# Editing a nanobody against a Povalibacter repeat protein

The target is a putative repeat protein of the TIGR01451 family, from Povalibacter, possibly a single domain of it.

Target sequence: MKSRATSDERRAVSQKGLMAAVTLGLCLSASARAQNCIELTTTAESEQQYVNEQGKKATRLVPLDKPVPGSEVVWTITAKNTCAKAVEHVVIANPVPEHMTYVASSAMGTGTDITYSVDGKEFKAAAALTSTHDGAVQPAKPDEYRAVRWSYAASFAPGSTAFVRYRARVD

Starting nanobody sequence: QVQLQESGGGLVQPGGSLRLSCAASGSSISSYSMGWYRQAPGKQRELVAAIDDDGNIYYADSVKGRFTISRDNAKNTVYLQMNSLKPEDTAVYYCTAQNLDEGLNYWGQGTQVTVSS

Modelled complex:
Amino acid sequence: MKSRATSDERRAVSQKGLMAAVTLGLCLSASARAQNCIELTTTAESEQQYVNEQGKKATRLVPLDKPVPGSEVVWTITAKNTCAKAVEHVVIANPVPEHMTYVASSAMGTGTDITYSVDGKEFKAAAALTSTHDGAVQPAKPDEYRAVRWSYAASFAPGSTAFVRYRARVD
Amino acid sequence: QVQLQESGGGLVQPGGSLRLSCAASGSSISSYSMGWYRQAPGKQRELVAAIDDDGNIYYADSVKGRFTISRDNAKNTVYLQMNSLKPEDTAVYYCTAQNLDEGLNYWGQGTQVTVSS
Repeated sequence: MKSRATSDERRAVSQKGLMAAVTLGLCLSASARAQNCIELTTTAESEQQYVNEQGKKATRLVPLDKPVPGSEVVWTITAKNTCAKAVEHVVIANPVPEHMTYVASSAMGTGTDITYSVDGKEFKAAAALTSTHDGAVQPAKPDEYRAVRWSYAASFAPGSTAFVRYRARVD
Repeated sequence: QVQLQESGGGLVQPGGSLRLSCAASGSSISSYSMGWYRQAPGKQRELVAAIDDDGNIYYADSVKGRFTISRDNAKNTVYLQMNSLKPEDTAVYYCTAQNLDEGLNYWGQGTQVTVSS
């Protein structure tokens, strides 16, 4: 979990904030100490469709420019282990920014397992996540997700980089 | 649940090329993010390349310009084209697949790549 400043800066608009946060990992365990040398970089981009040199439709990510309600933002978090030693049990967690809505099935982080939260505190697999409406507990819908968490199953070697991504739409 | 089988590894001289394949079965990879990790002797497993379901691609700095990841959803297969191979590319290469609905990640058994004179 990176610094609050960086998390807050992701919520509104094409903000680039340095956090670092996997200060963030399973932060109350031994891995929390190693978080200080895990560098996080967060970028906001949009997907652009274009026709490639072969005449086929393709997509690419471009810097976010002038988002409006309904714009879909691609958030990429890069975590680099600058520690001298491998870090175990690395966890990357990011809030869905205020005034944005999580896009279903958009979170990815190849080599990680992903969990979600509706309150930013309790994280569960999508199939197990619930929310309460008028006192009734029901399955949470993706548009209720307020945070995404990636758990890096392998040991995170010095100099290695993890890349995780999700999409959110501007309200 | 998806099952992954890597192939195409082997012994190659420095500067040579190899193409790795990862055949998936049990599920279509069209809704999966796919990737390659490697583990060199005595080292930790590291990300090499990833490609999401829309075709957006990501490379580790150490392989940019030399390696190309691609996917063929019709063949349920992911590839890693490795050019300009160096001795430091010697490793077991693992295919991995992440189900985008579940968030769960699956691993192949690995294929050995050895770059040596």

Residues are numbered sequentially along each chain, not by an antibody scheme. All structures and binding outcomes here are computed predictions, and none has been measured.

The site centres on a target loop, S105 to T112, which leads into a strand bearing D113 and I114. The binder's CDR3 lies along this stretch, assisted by its CDR1 residue S33 and framework residues Y37 and W107. CDR2 faces neighbouring strands carrying the target's E47, F163 and R167. Each round edits the working design, the best one so far.

## Round 1

The edits T to S at position 96 and E to D at position 102, both in CDR3, are predicted to be very harmful. No reliable bound structure emerges. Binder T96 rested against target T110, while binder E102 only grazed target I114. Each edit removes just one carbon, and the contacts do not explain so large an effect. The starting nanobody remains the working design.

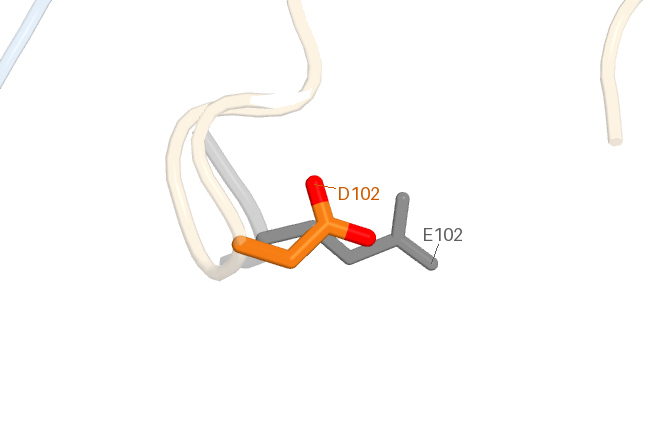
The E to D edit at position 102, laid onto the earlier pose with the old side chain gray and the new one orange, has no target residue (blue in these close-ups) near enough to draw. The close-ups each come from a single predicted structure, whose polar contacts are dashed; the text counts only contacts that most of the models share.

## Round 2

With D to Y at position 54 and Y to D at position 58, both in CDR2, predicted binding is much stronger. Binder D54 formed a salt bridge with target R167 but sat near the like-charged E47; tyrosine packs against both without that repulsion. Binder D58 keeps the old contact with target F163 and adds a salt bridge to R165. Binder D61 also pairs with target K80. Better charge matching probably helps, though neither edit can be credited alone. Both are carried forward.

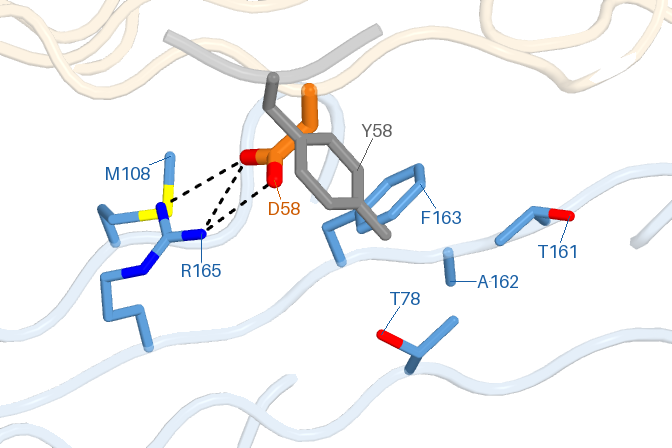
The Y to D edit at position 58 is shown with target residues including M108, F163 and R165.

## Round 3

Changing S to N at position 33 and L to A at position 104 is expected to reduce affinity sharply. The model finds no convincing pose. Binder S33 touched target M108 and hydrogen-bonded to T110, a spot where asparagine may be too large. Binder L104, in CDR3, only brushed target D113. Neither edit is kept.

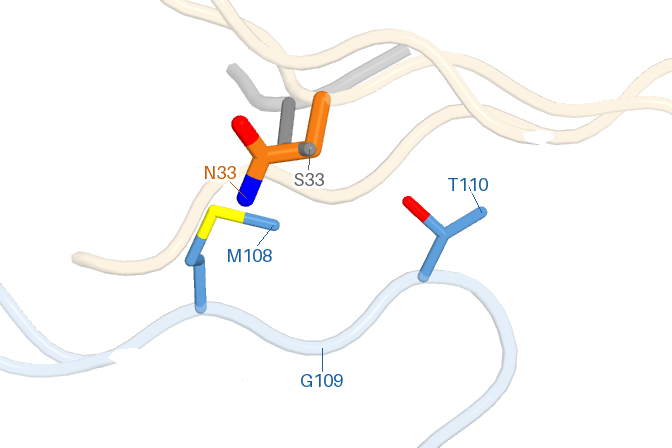
The S to N edit at position 33 appears beside target M108, G109 and T110.

## Round 4

Predicted binding is weaker with D to N at position 58 and D to Q at position 101. Binder N58 still meets target F163, but its salt bridge to R165 becomes a neutral hydrogen bond, usually a weaker attraction. In CDR3, Q101 loses the aspartate's hydrogen bond to target S105. Either loss could matter, and the working design stands.

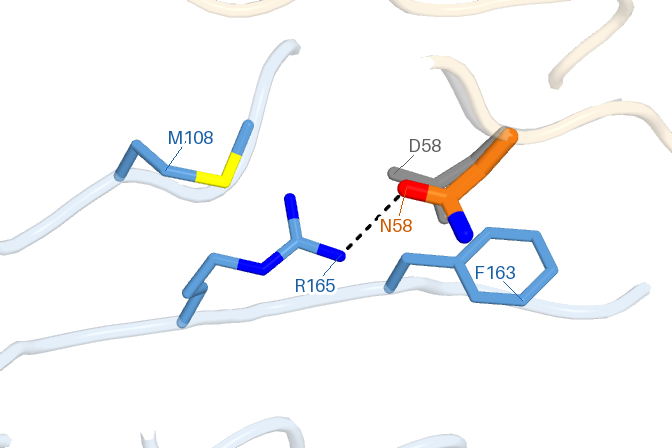
The D to N edit at position 58 is shown with target M108, F163 and R165.

## Round 5

Together, D to L at position 58 and G to E at position 103 are predicted to be very harmful. The complex cannot be modelled with confidence. Leucine has no charge to offer target R165. Binder G103 made a backbone-to-backbone hydrogen bond with target I114, a close approach that a side chain might disturb. Both edits are dropped.

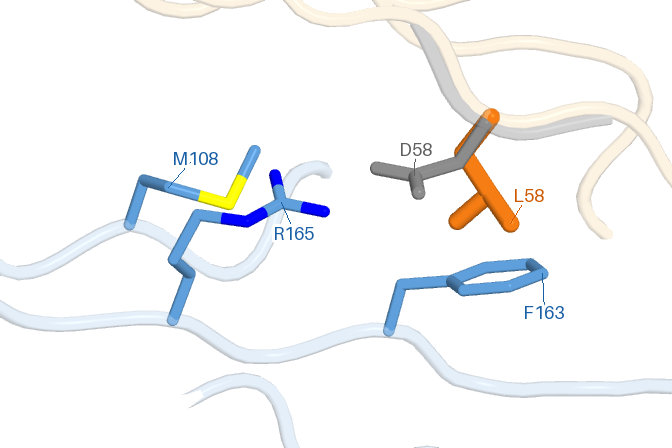
The D to L edit at position 58 is laid onto the earlier pose near target M108, F163 and R165.

## Round 6

The pair T to D at position 96 and D to R at position 101 is expected to reduce affinity greatly. Binder D96 gains a hydrogen bond to the backbone of target G111, but R101 gives up the one to target S105. Binder S33 and Q98 also lose hydrogen bonds, to target T110 and T112 respectively, suggesting a wider disturbance along the loop. The variant is set aside.

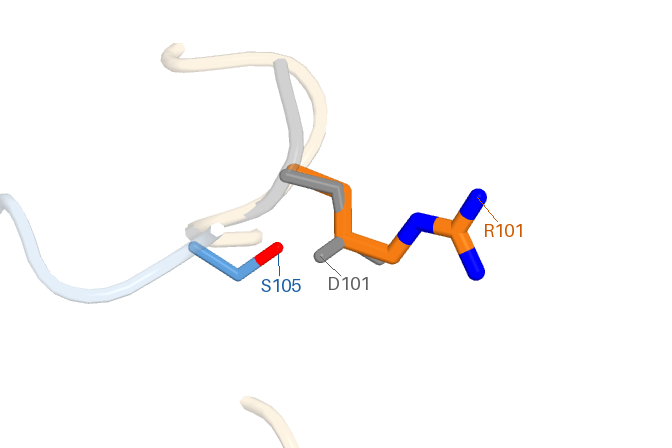
The D to R edit at position 101 is shown next to target S105.

## Round 7

After D to Y at position 52 and D to I at position 58, predicted binding is far weaker. No dependable pose is found. Both CDR2 aspartates formed salt bridges with target R165, and binder D52 also packed against target M108. Uncharged replacements plausibly leave the arginine without a partner. The aspartates stay.

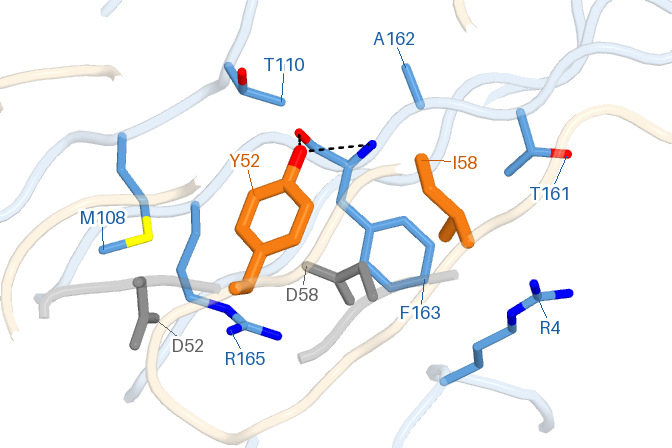
The D to Y edit at position 52 and D to I at position 58 appear with target residues including M108, F163 and R165.

## Round 8

The edits D to E at position 52 and T to I at position 96 are predicted to be harmless, leaving the design about level. Binder E52 preserves the contact with target M108 and the salt bridge to R165. Binder I96 packs against target T110, which the threonine only skims in the working design. Keeping the charge at one position and the branched shape at the other may explain the tolerance. With no clear gain, neither is adopted.

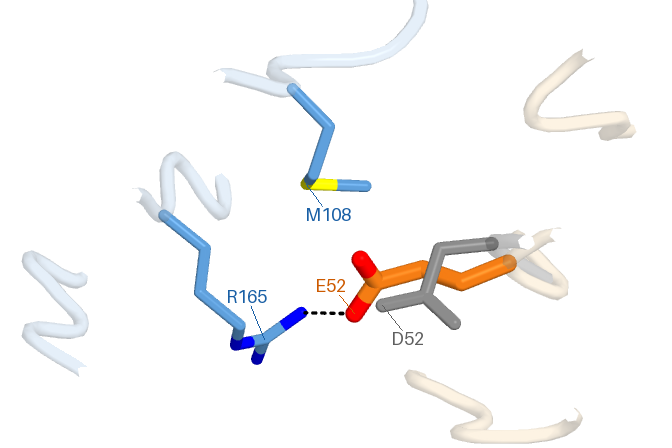
The D to E edit at position 52 is shown with target M108 and R165.

## Round 9

Changing D to G at position 101 and E to G at position 102 is predicted to be very harmful. The hydrogen bond from binder position 101 to target S105 disappears, as do the light contacts of position 102 with target I114, Y116 and A126. Adjacent glycines may also make CDR3 floppier and costlier to fix in place. The working design is unchanged.

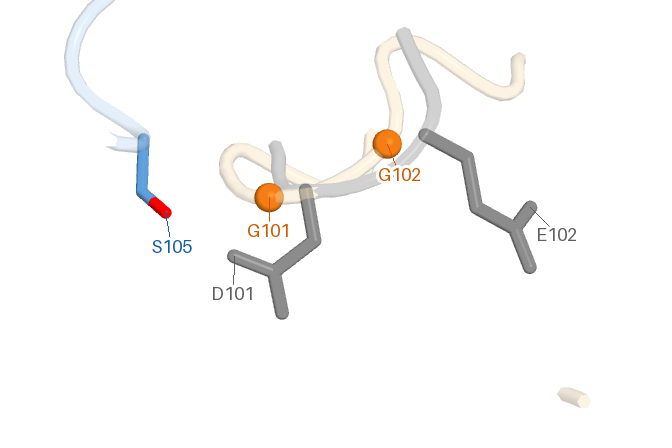
The D to G edit at position 101 and E to G at position 102 are shown near target S105.

## Round 10

Combining I to T at position 57 with L to S at position 100 is expected to enhance affinity. Binder L100 packed against target S105 and M108. Serine hydrogen-bonds to the backbone of target S105 and nestles against S105 and A107, while its own backbone bonds to target Y116. A small polar residue seems to suit this exposed backbone. Binder position 57 makes no lasting contact before or after, though an indirect effect remains possible. Both edits join the working design.

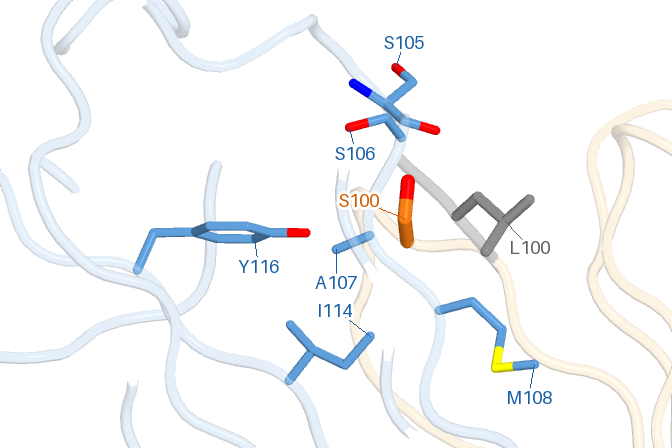
The L to S edit at position 100 appears with target residues including S105, A107, M108 and Y116.

## Round 11

Predicted binding is stronger with D to T at position 53 and L to F at position 104. Binder T53 loses the aspartate's faint contact with target S105, and binder F104 only grazes target D113, against which the leucine had packed. The contacts do not account for the gain. Both edits are carried forward.

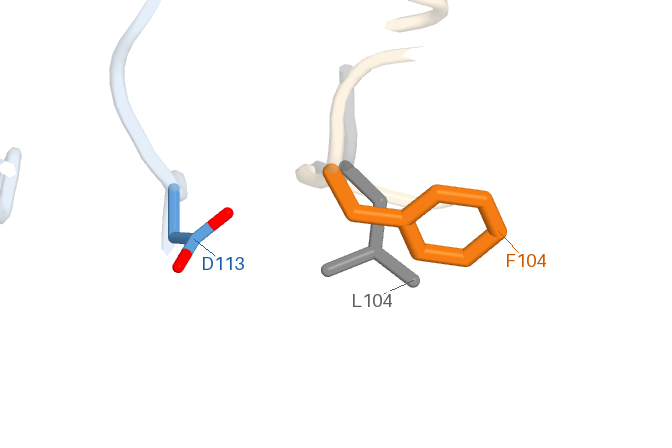
The L to F edit at position 104 is shown beside target D113.

## Round 12

The edits D to W at position 52 and Q to H at position 98 are expected to reduce affinity severely. Binder W52 spreads across target M108, G109, T110, F163 and R165, but forfeits the salt bridge. Binder H98 retains the glutamine's hydrogen bonds to the backbone of target G109 and T110 but loses the one to T112. Extra packing apparently cannot replace these polar interactions, and neither edit is retained.

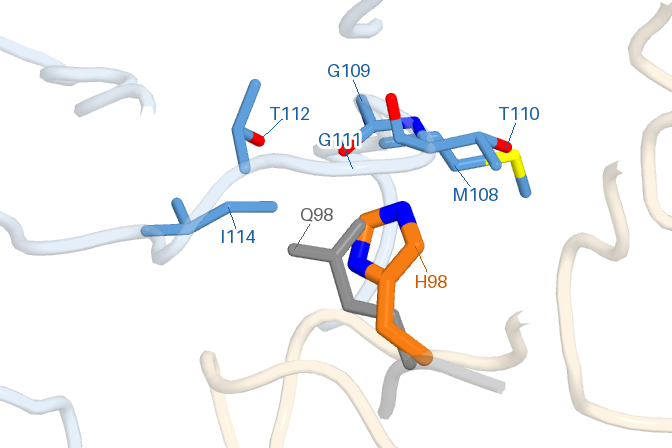
The Q to H edit at position 98 is shown with target M108 through T112 and I114.

## Round 13

With D to E at position 52 and G to Y at position 103, predicted binding is weaker. Binder E52 forms salt bridges with target R165 and R167. Binder Y103 hydrogen-bonds to target D113 and packs against D113, T115 and A125, but the backbone bond to I114 is gone. Since E52 was tolerated in round 8, albeit in a different context, the tyrosine is the likelier cause. The working design stays.

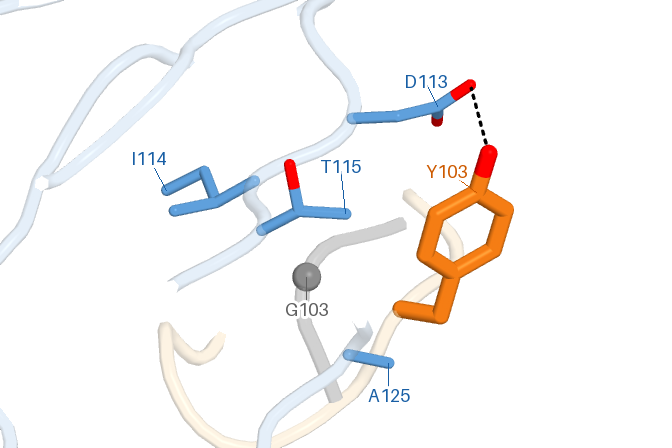
The G to Y edit at position 103 appears with target D113, I114, T115 and A125.

## Round 14

Pairing Q to L at position 98 with S to Y at position 100 is predicted to be very harmful. No trustworthy complex results. Leucine cannot reproduce the glutamine's hydrogen bonds to the target loop's backbone, and tyrosine may be too bulky for the serine's place by target S105 and A107. Both edits are discarded.

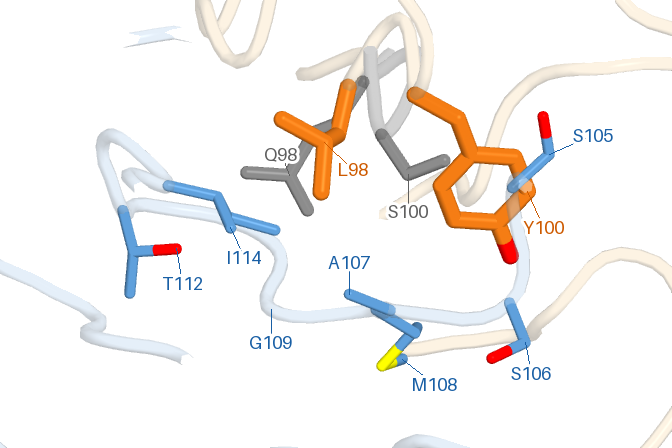
The Q to L edit at position 98 and S to Y at position 100 are shown with target residues including S105, A107, G109 and T112.

## Round 15

Predicted binding is much weaker after G to K at position 35 and D to T at position 58. The binder's placement becomes uncertain. Its CDR1 residue G35 lay just within reach of target T110, perhaps leaving little room for lysine, and threonine cannot form the salt bridge to target R165. Neither edit goes forward.

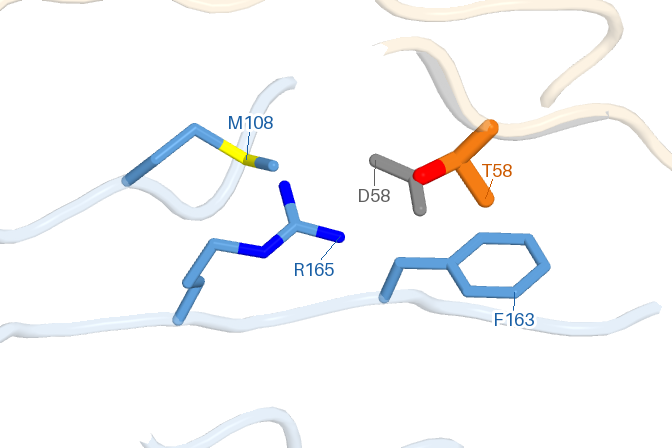
The D to T edit at position 58 is laid onto the earlier pose beside target M108, F163 and R165.

## Round 16

The edit G to K at position 35, now with N to S at position 56, is expected to reduce affinity greatly. Again no credible pose appears. Binder N56, in CDR2, packed against target L61, which serine may not reach. The lysine shared with round 15 is suspect, though it is never tested alone. The working design holds.

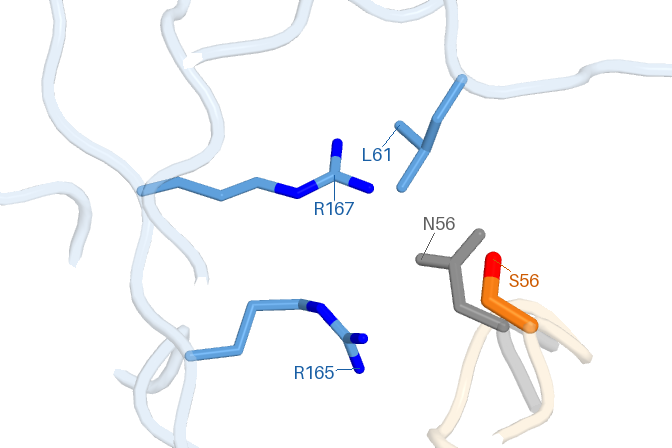
The N to S edit at position 56 is laid onto the earlier pose near target L61, R165 and R167.

## Round 17

Introducing G to Y at position 103 and N to Y at position 105 is predicted to be very harmful. The model settles on no clear binding arrangement. Binder N105 hydrogen-bonded to the backbone of target G111 and T112, and binder G103 to that of target I114. Bulky rings probably disrupt this close fit, so both edits are dropped.

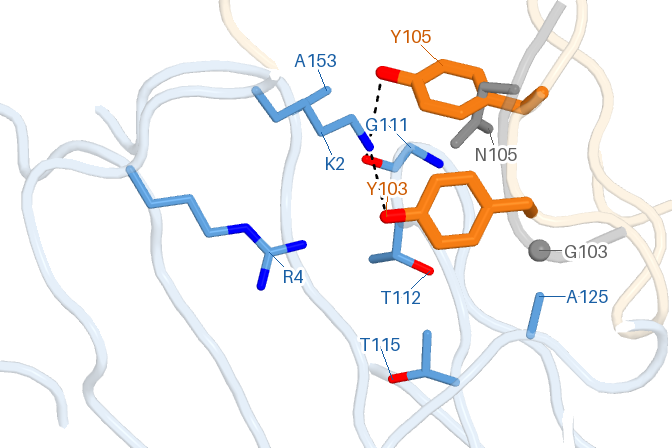
The N to Y edit at position 105 and G to Y at position 103 appear with target residues including G111, T112, T115 and A125.

## Round 18

With S to Y at position 100 and G to H at position 103, predicted binding is far weaker. Binder Y100 keeps the backbone bond to target Y116 but loses the serine's bond to target S105 and its contact with A107. Binder H103 packs against target D113 in place of the backbone bond to I114. Binder D101 also loses its bond to target S105, suggesting that the rings displace CDR3. Neither edit is kept.

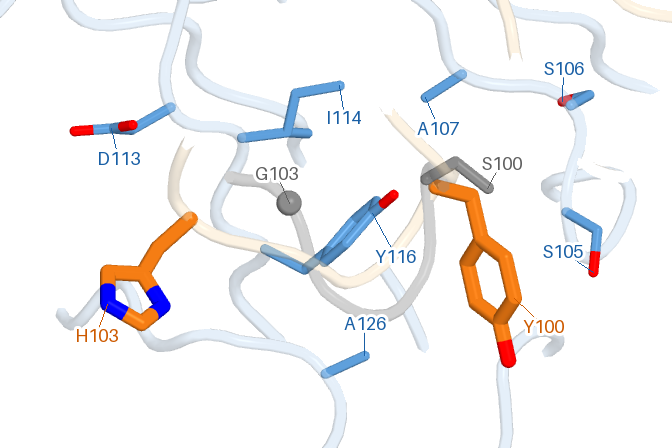
The S to Y edit at position 100 and G to H at position 103 are shown with target residues including S105, A107, D113, I114 and Y116.

## What the predictions favor

The best design comes from round 11 and is predicted to bind much more strongly than the start, with a confidently modelled interface. It carries T53, Y54, T57, D58, S100 and F104.

Final nanobody sequence: QVQLQESGGGLVQPGGSLRLSCAASGSSISSYSMGWYRQAPGKQRELVAAIDTYGNTDYADSVKGRFTISRDNAKNTVYLQMNSLKPEDTAVYYCTAQNSDEGFNYWGQGTQVTVSS

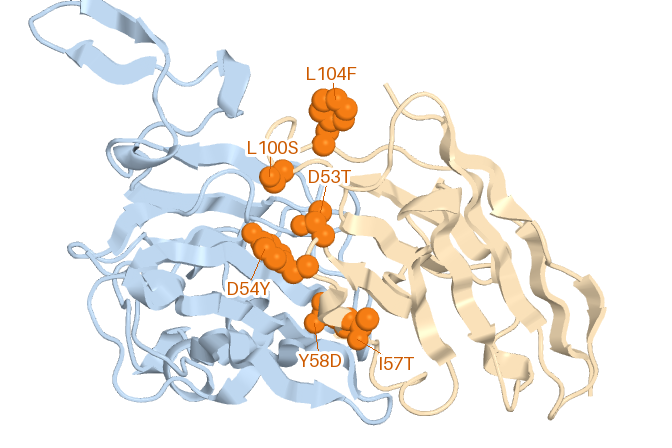
The whole final complex shows the target in pale blue, the binder in pale orange and the side chains that differ from the start as orange spheres.

On the strands, the predictions favor acidic binder residues at positions 52 and 58, paired with target R165, and an uncharged tyrosine at position 54 against target R167. Framework contacts support these: binder L47 meets target F163, binder D61 pairs with target K80, and binder Y37 and W107 rest on target G111.

Along the target's S105 to Y116 stretch, they favor hydrogen bonds, many to backbone atoms. The binder supplies these through Q98, a small polar S100, D101 and N105, with glycine at position 103 allowing backbone to meet backbone. The contacts leave the value of binder T53, T57 and F104 unexplained.

Because the edits come in pairs, each position's role is an inference. Still, the predictions argue against removing the negative charge at binder position 52, 58 or 101, putting lysine at 35, replacing Q98, or crowding CDR3 with large side chains at 100, 103 or 105.